Notebook: a two-helix minibinder against a DUF304 domain-containing protein

The target is a DUF304 domain-containing protein from Alphaproteobacteria; the sequence used may be only one domain of it.

Target sequence: MSEYALTPETSLETGETVSESFHPDRQTYYRDHAWIAALAMAGGMAILWLMGSPFVWTGAVGGLAAIAVRAFYLASDELAVRWDLTDRRLLGPGPRQVRLERIDKLRTIASAVQIVTIGGEKHLMRYQADPAATRRRIEAQRGAQRQTGDASR
Starting binder: GKLLLIYAVIHGHIMLAIAREFYEEFKKEVEKVPDGEEGEELKELAEQIKDLLNMYEEENIKFAKKVIAAL

In silico complex, binder last:
């Protein structure tokens, strides 16, 4: 149930502060769907052309309609997602959380930032306007955490 | 209407199925490439495509669940 929440539900620990929040970018969301629509249109036409249809253009209409309906229907949910970066962890929608020291690597897949944990879990921060900037900010916080941890020893 | 939403859900699953078939053929060809710098780059590309397809599958399931809940 809480797994379908769009914003973090995890409580902050004592002394934990949120440094930054990450939101999907609306323009990136629609740009990505425009590319998927182009692929769906081309694919629809290619399939009908190979089948020998005299109405190849209807494949483009079908592809475009499917993607457009999908994009508009999901927009309110997808654009409302939030991830919070704290001094200790990333807090995702609902119960999702990743401690900064448990991050194995951060990758970019299309417009998403993929968080890969040491335990092998993968999380996606979708539709980032600048995925490289998002990754750099998270890495900077990881660096700051390690320096604080060293000082406390 | 609801029929158009159902069509969009089915369309997404069909696109995924086709993409996974292309991915499997691509992966077979990558496995034939001798070890080396080019081979490693192609294997990394295949891994990224696999993760992209998994992301698309998760989105397709989320979309389907939302449509079903609205019925």
């Amino acid at each position: 149930m809480s797994e379908y929440a769009l914003t973090p539900e995890t409580s902050l620990e004592t002394g934990e502060t949120v440094s930054e929040s990450f939101h999907p970018d609306r323009q990136t969301y629609y740009r990505d769907h425009a590319w998927i629509a182009a692929l769906a249109m081309a694919g629809g036409m290619a399939i009908l052309w190979l089948m020998g249809s005299p109405f190849v253009w209807t494949g483009a209409v079908g592809g475009l309609a499917a993607i457009a309906v999908r994009a508009f229907y999901l927009a309110s949910d997808e654009l409302a997602v939030r991830w919070d970066l704290t001094d200790r962890r990333l807090l995702g929608p609902g119960p999702r959380q990743v401690r900064l020291e448990r991050i194995d690597k951060l990758r970019t897949i299309a417009s998403a930032v993929q968080i890969v944990t040491i335990g092998g879990e993968k999380h996606l921060m979708r539709y980032q306007a600048d995925p490289a900037a998002t990754r750099r900010r998270i890495e900077a916080q990881r660096g700051a955490q390690r320096q604080t941890g060293d000082a406390s020893r | 209407g609801k029929l158009l939403l159902i069509y969009a859900v089915i369309h997404g699953h069909i696109m995924l199925a086709i993409a996974r078939e292309f991915y499997e053929e691509f992966k077979k060809e990558v496995e034939k490439v001798p070890d080396g710098e080019e081979g490693e780059e192609l294997k990394e590309l295949a891994e990224q495509i696999k993760d992209l397809l998994n992301m698309y599958e998760e989105e397709n399931i989320k979309f389907a669940k939302k449509v079903i809940a609205a019925l």

All structures here, and all gains or losses in binding, are computer predictions; nothing was measured at the bench.

Round 1. The first mutation is L to F at position 5, in the binder's first helix, and it is predicted to be damaging. The starting design stays as the running best. L5 packs on the target's V69 and Y73, and F5 touches the same two residues, so the contacts don't explain the loss. The larger ring may simply fit less well.

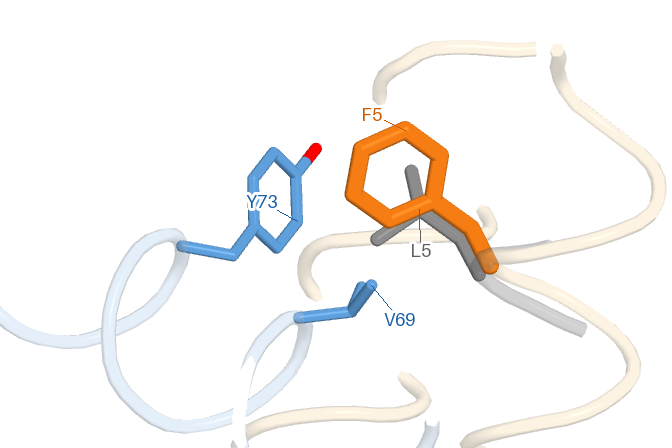
L to F at binder position 5, with the old side chain in gray, the new one in orange and the target's V69 and Y73 in blue. Throughout, dashed lines are the polar contacts of just the one model drawn; the text follows the consensus of the predictions, so the two can differ.

Round 2. L to R at position 4, next door on the first helix, is predicted to be strongly damaging, and the running best is unchanged. L4 packs on the target's V69. The model cannot place R4 with any confidence, so its contacts are unknown. A likely reason is that a charged side chain is a poor replacement for an oily one against valine.

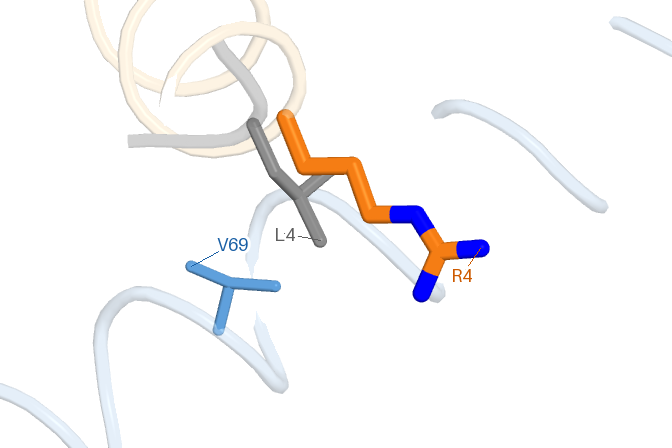
L to R at binder position 4, shown with the target's V69.

Round 3. Two mutations arrive together: Y to W at position 7 in the first helix and E to K at position 59 in the second. The pair is predicted to be strongly damaging and is dropped. W7 keeps everything Y7 had, a side-chain hydrogen bond to the backbone of the target's G62 and packing on G62 and A66. E59 forms salt bridges with the target's R70 and R126; K59 loses both and sits near R70 with the same charge, though it gains a hydrogen bond to H33. That reversal of charge probably hurts, but the pair can't be separated.

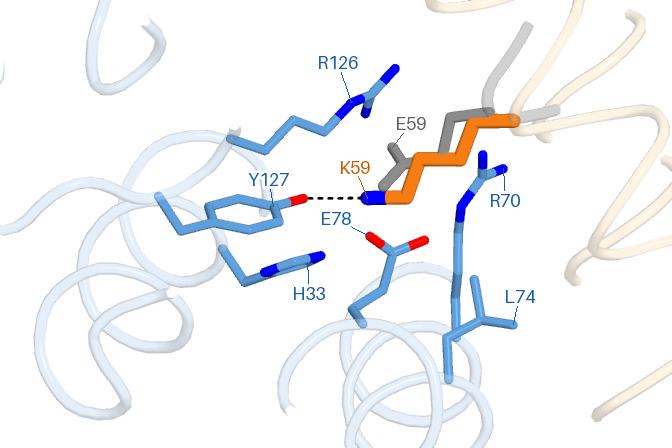
E to K at binder position 59, shown with the target's H33, R70, L74, E78, R126 and Y127.

Round 4. F to I at position 63, in the second helix, is predicted to be damaging, so F63 stays. F63 packs on the target's R70, Y73 and L74. I63 still reaches R70 and L74 but no longer Y73, and L5 and A8 each lose a contact on the first helix. The smaller side chain, lacking a ring, probably covers this patch less well.

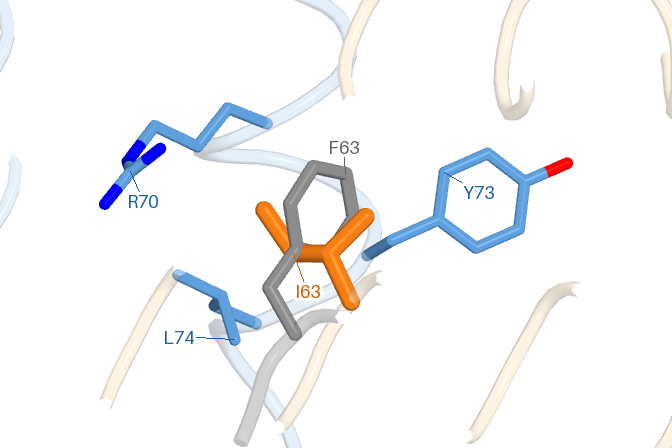
F to I at binder position 63, shown with the target's R70, Y73 and L74.

Round 5. K to R at position 66, further along the second helix, is predicted to be damaging despite the unchanged charge. The running best holds. Both side chains make a salt bridge with the target's D77. K66 also packs on Y73 and its side chain hydrogen-bonds to the backbone there; R66 loses both, packing on L74 instead. Positive charge alone seems not to be enough here.

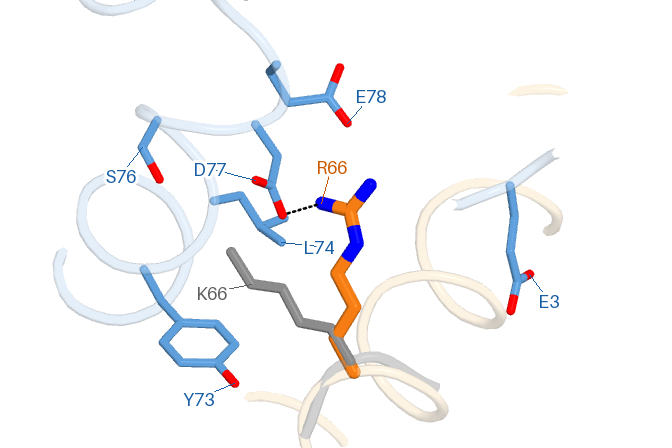
K to R at binder position 66, shown with the target's E3, Y73, L74, S76, D77 and E78.

Round 6. L to V at position 5 is paired with K to F at position 65, in the second helix. Together they are predicted to be tolerated, with no real change, and are not carried forward. V5 keeps Y73 but drops V69. K65 had a hydrogen bond to the target's Y4, while F65 makes no steady contact. V5 is still oily, which may be why the first helix copes.

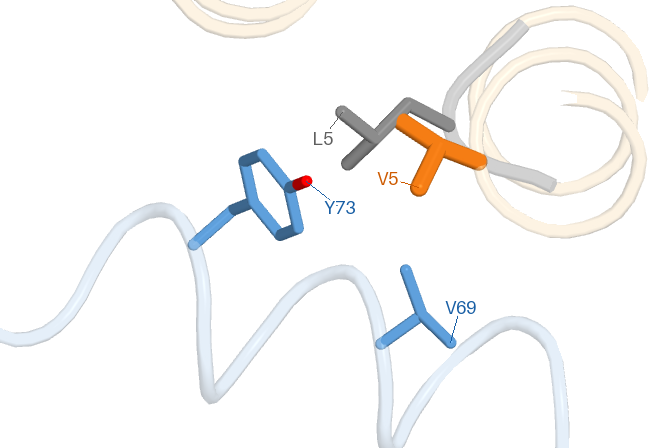
L to V at binder position 5, shown with the target's V69 and Y73.

Round 7. E to R at position 59 comes with K to R at position 65, and the pair is predicted to be damaging. The running best is kept. R65 retains the hydrogen bond to the target's Y4. R59 gives up the salt bridges with R70 and R126 and now lies close to both with matching charge, although it hydrogen-bonds to H33 and Y127. Repulsion between like charges is a reasonable suspect.

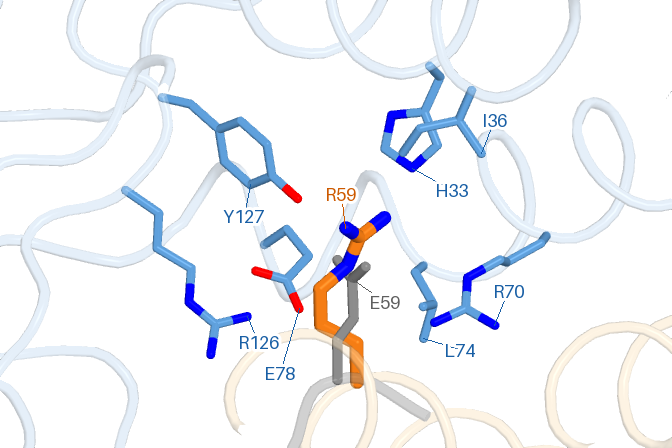
E to R at binder position 59, shown with the target's H33, I36, R70, L74, E78, R126 and Y127.

Round 8. Y to R at position 7, alone this time, is predicted to be strongly damaging, and Y7 remains. Y7 lies against the target's G62 and A66 and hydrogen-bonds to the backbone of G62. R7 has no reliable placement in the model. Losing the aromatic ring for a charged chain probably costs the packing on these small residues.

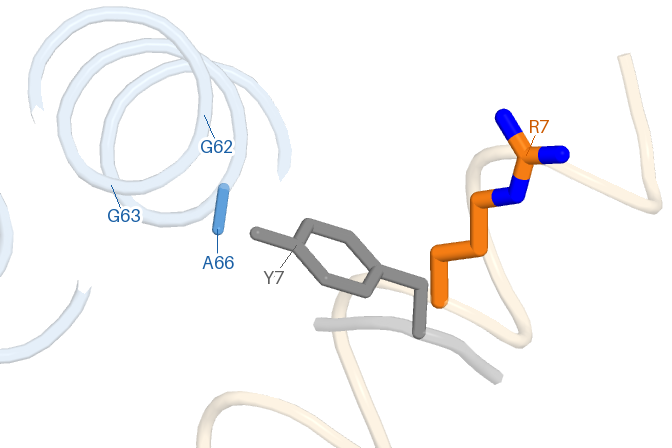
Y to R at binder position 7, shown with the target's G62, G63 and A66.

Round 9. At position 8 in the first helix, A to S is predicted to be tolerated, and with nothing gained the running best stands. S8 keeps the packing on the target's A66 and V69 and adds a side-chain hydrogen bond to the backbone of A66. Elsewhere, E59 loses its hydrogen bond to Y127. Serine is nearly as small as alanine, which probably explains why it fits.

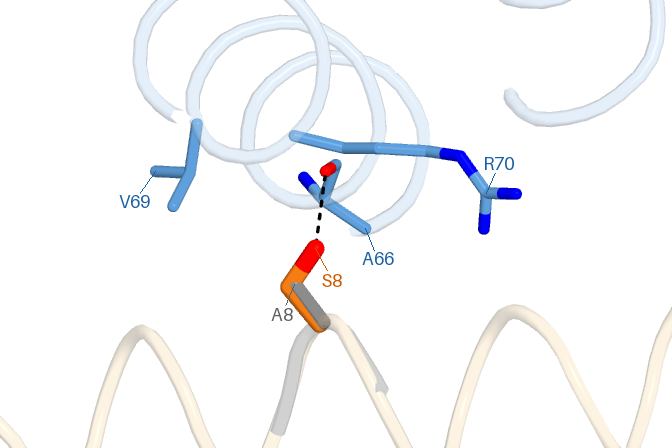
A to S at binder position 8, shown with the target's A66, V69 and R70.

Round 10. Q to E at position 48 and E to D at position 59, both in the second helix, are predicted to be advantageous together. Both are carried forward in a new running best. Neither Q48 nor E48 has a steady contact with the target. D59 keeps the salt bridge with R126 but loses the one with R70, the hydrogen bond to Y127 and the packing on R70 and L74. E47 and D51 also lose salt bridges with K122. The contacts, fewer than before, don't explain the gain, and the two mutations can't be told apart.

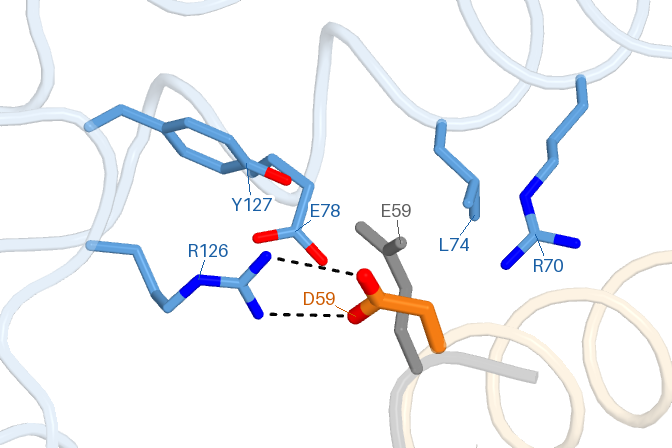
E to D at binder position 59, shown with the target's R70, L74, E78, R126 and Y127.

Round 11. K to Y at position 66 and V to D at position 67, neighbors in the second helix, are predicted to be strongly damaging as a pair. The running best stays. K66 pairs with the target's D77 and packs on Y73, which V67 also touches. Neither new side chain is placed reliably. Y66 lacks the charge that matched D77, and D67 puts a charge where an oily residue sat; either could be at fault.

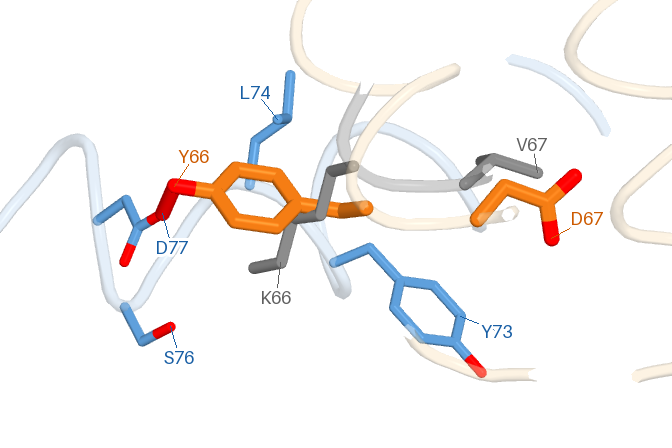
K to Y at binder position 66 and V to D at position 67, shown with the target's Y73, L74, S76 and D77.

Round 12. D to F at position 51 and F to M at position 63, both in the second helix, are predicted to be tolerated together, but are not adopted. F51 trades the salt bridge with the target's R107 for packing on Q114 and L124, and keeps I109. M63 holds on to all of R70, Y73 and L74, perhaps because methionine is long as well as oily.

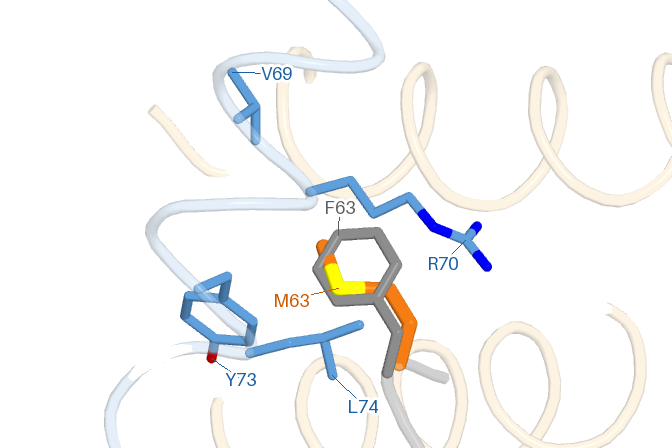
F to M at binder position 63, shown with the target's V69, R70, Y73 and L74.

Round 13. Y to L at position 56, in the second helix, is predicted to be strongly damaging, so Y56 is retained. Y56 makes only slight contact with the target's R70, and L56 makes equally slight contact with R70 and I36. Contacts this small don't account for so large a loss.

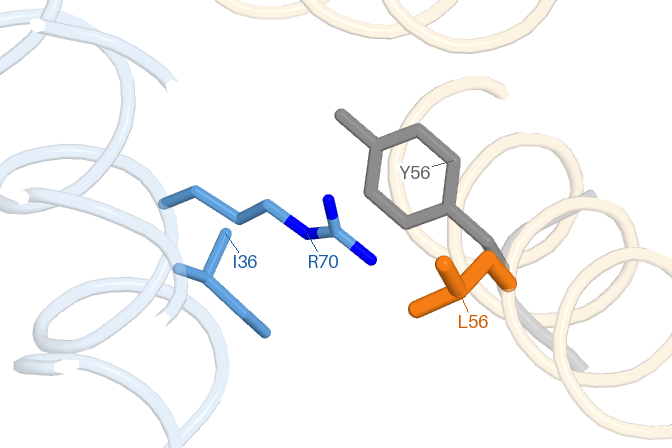
Y to L at binder position 56, shown with the target's I36 and R70.

Round 14. L to N at position 5 and D to H at position 59 are predicted to be strongly damaging in combination, and neither is kept. L5 packs on the target's V69 and Y73, and D59 forms a salt bridge with R126. Both replacements lack a trustworthy position. N5 is polar where the target is largely oily, and H59 gives up the negative charge; their shares of the loss are unknown.

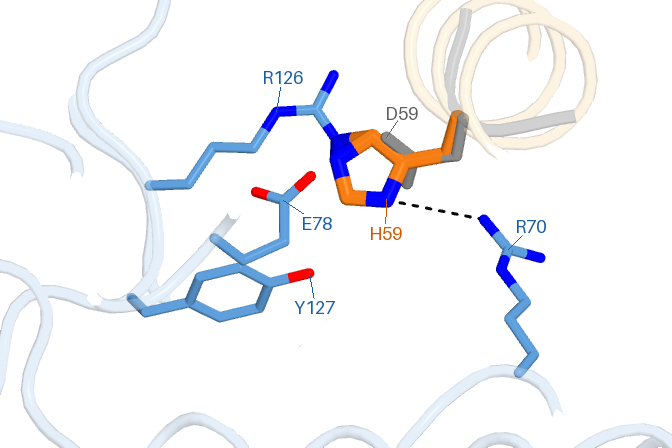
D to H at binder position 59, shown with the target's R70, E78, R126 and Y127.

Round 15. F to R at position 63 and A to T at position 70, near the end of the second helix, are predicted to be strongly damaging together. The running best is unchanged. The binder's A70 only grazes the target's Y73, whereas F63 packs on R70, Y73 and L74. Neither new side chain is confidently placed. Bringing a positive charge towards the target's R70 is the likelier problem, though A to T is untested alone.

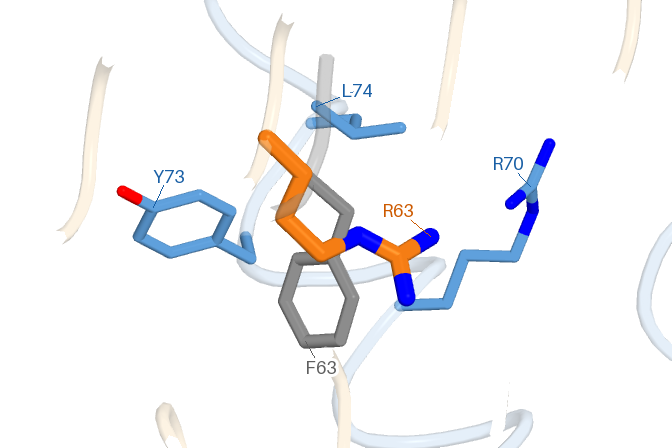
F to R at binder position 63, shown with the target's R70, Y73 and L74.

Round 16. D to W at position 59, by itself, is predicted to be strongly damaging, and D59 stays. W59 packs on the target's H33, R70 and L74, and E47 and D51 regain salt bridges with K122. Yet the salt bridge between position 59 and R126 is gone. The extra packing evidently doesn't make up for it, which suggests the negative charge matters.

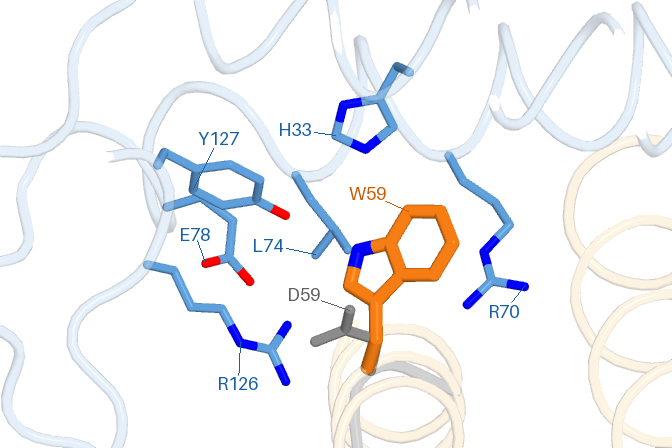
D to W at binder position 59, shown with the target's H33, R70, L74, E78, R126 and Y127.

Round 17. Y to E at position 56 is predicted to be advantageous, and it becomes part of a new running best. Where Y56 only grazed the target's R70, E56 forms a salt bridge with it and packs on I36. Some contacts shift elsewhere: F63 gains V69, while L5 loses it. Opposite charges meeting at R70 probably account for the gain.

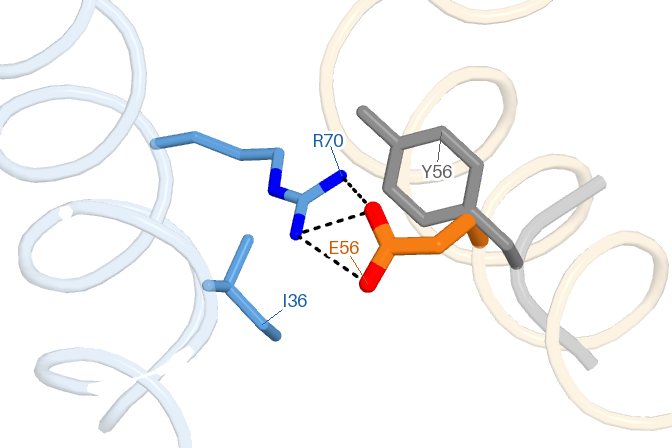
Y to E at binder position 56, shown with the target's I36 and R70.

The overall best is the design from round 17, which carries Q48E, Y56E and E59D and is predicted to bind far better than the starting design.

Final binder: GKLLLIYAVIHGHIMLAIAREFYEEFKKEVEKVPDGEEGEELKELAEEIKDLLNMEEEDNIKFAKKVIAAL

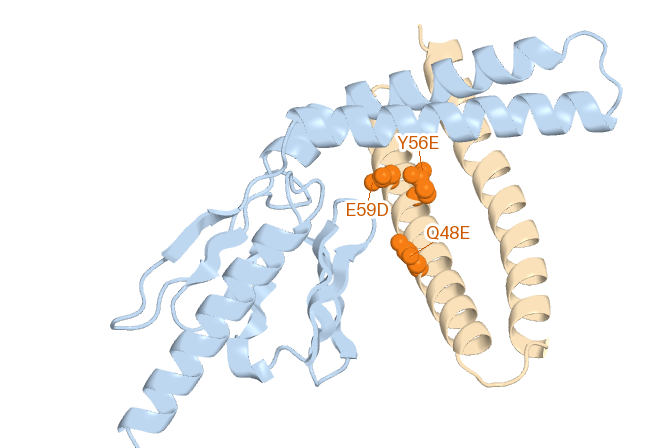
The whole final complex, with the target in pale blue, the binder in pale orange and the side chains that differ from the start as orange spheres.

What this target wants from a binder, as far as the predictions go, is an oily first helix and a second helix with well-matched charges. On the first helix, positions 4 and 5 favor oily side chains against V69 and Y73: arginine fails at 4, and at 5 phenylalanine is worse while valine is tolerated in a pair. Position 7 favors tyrosine beside G62 and A66 over arginine; tryptophan is unresolved. Position 8 takes alanine or serine.

On the second helix, the predictions favor acids at 56 and 59, facing the target's R70 and R126. Aspartate at 59 gained only alongside Q48E, so its own share is uncertain; lysine, arginine and histidine there all sat in losing pairs, and tryptophan lost alone. Position 63 favors phenylalanine across R70, Y73 and L74, with methionine tolerated in a pair. Position 66 favors lysine, which reaches both D77 and Y73; even arginine is worse. The things to avoid are positive charge near R70 and R126, and polar or charged replacements for the oily residues facing V69 and Y73.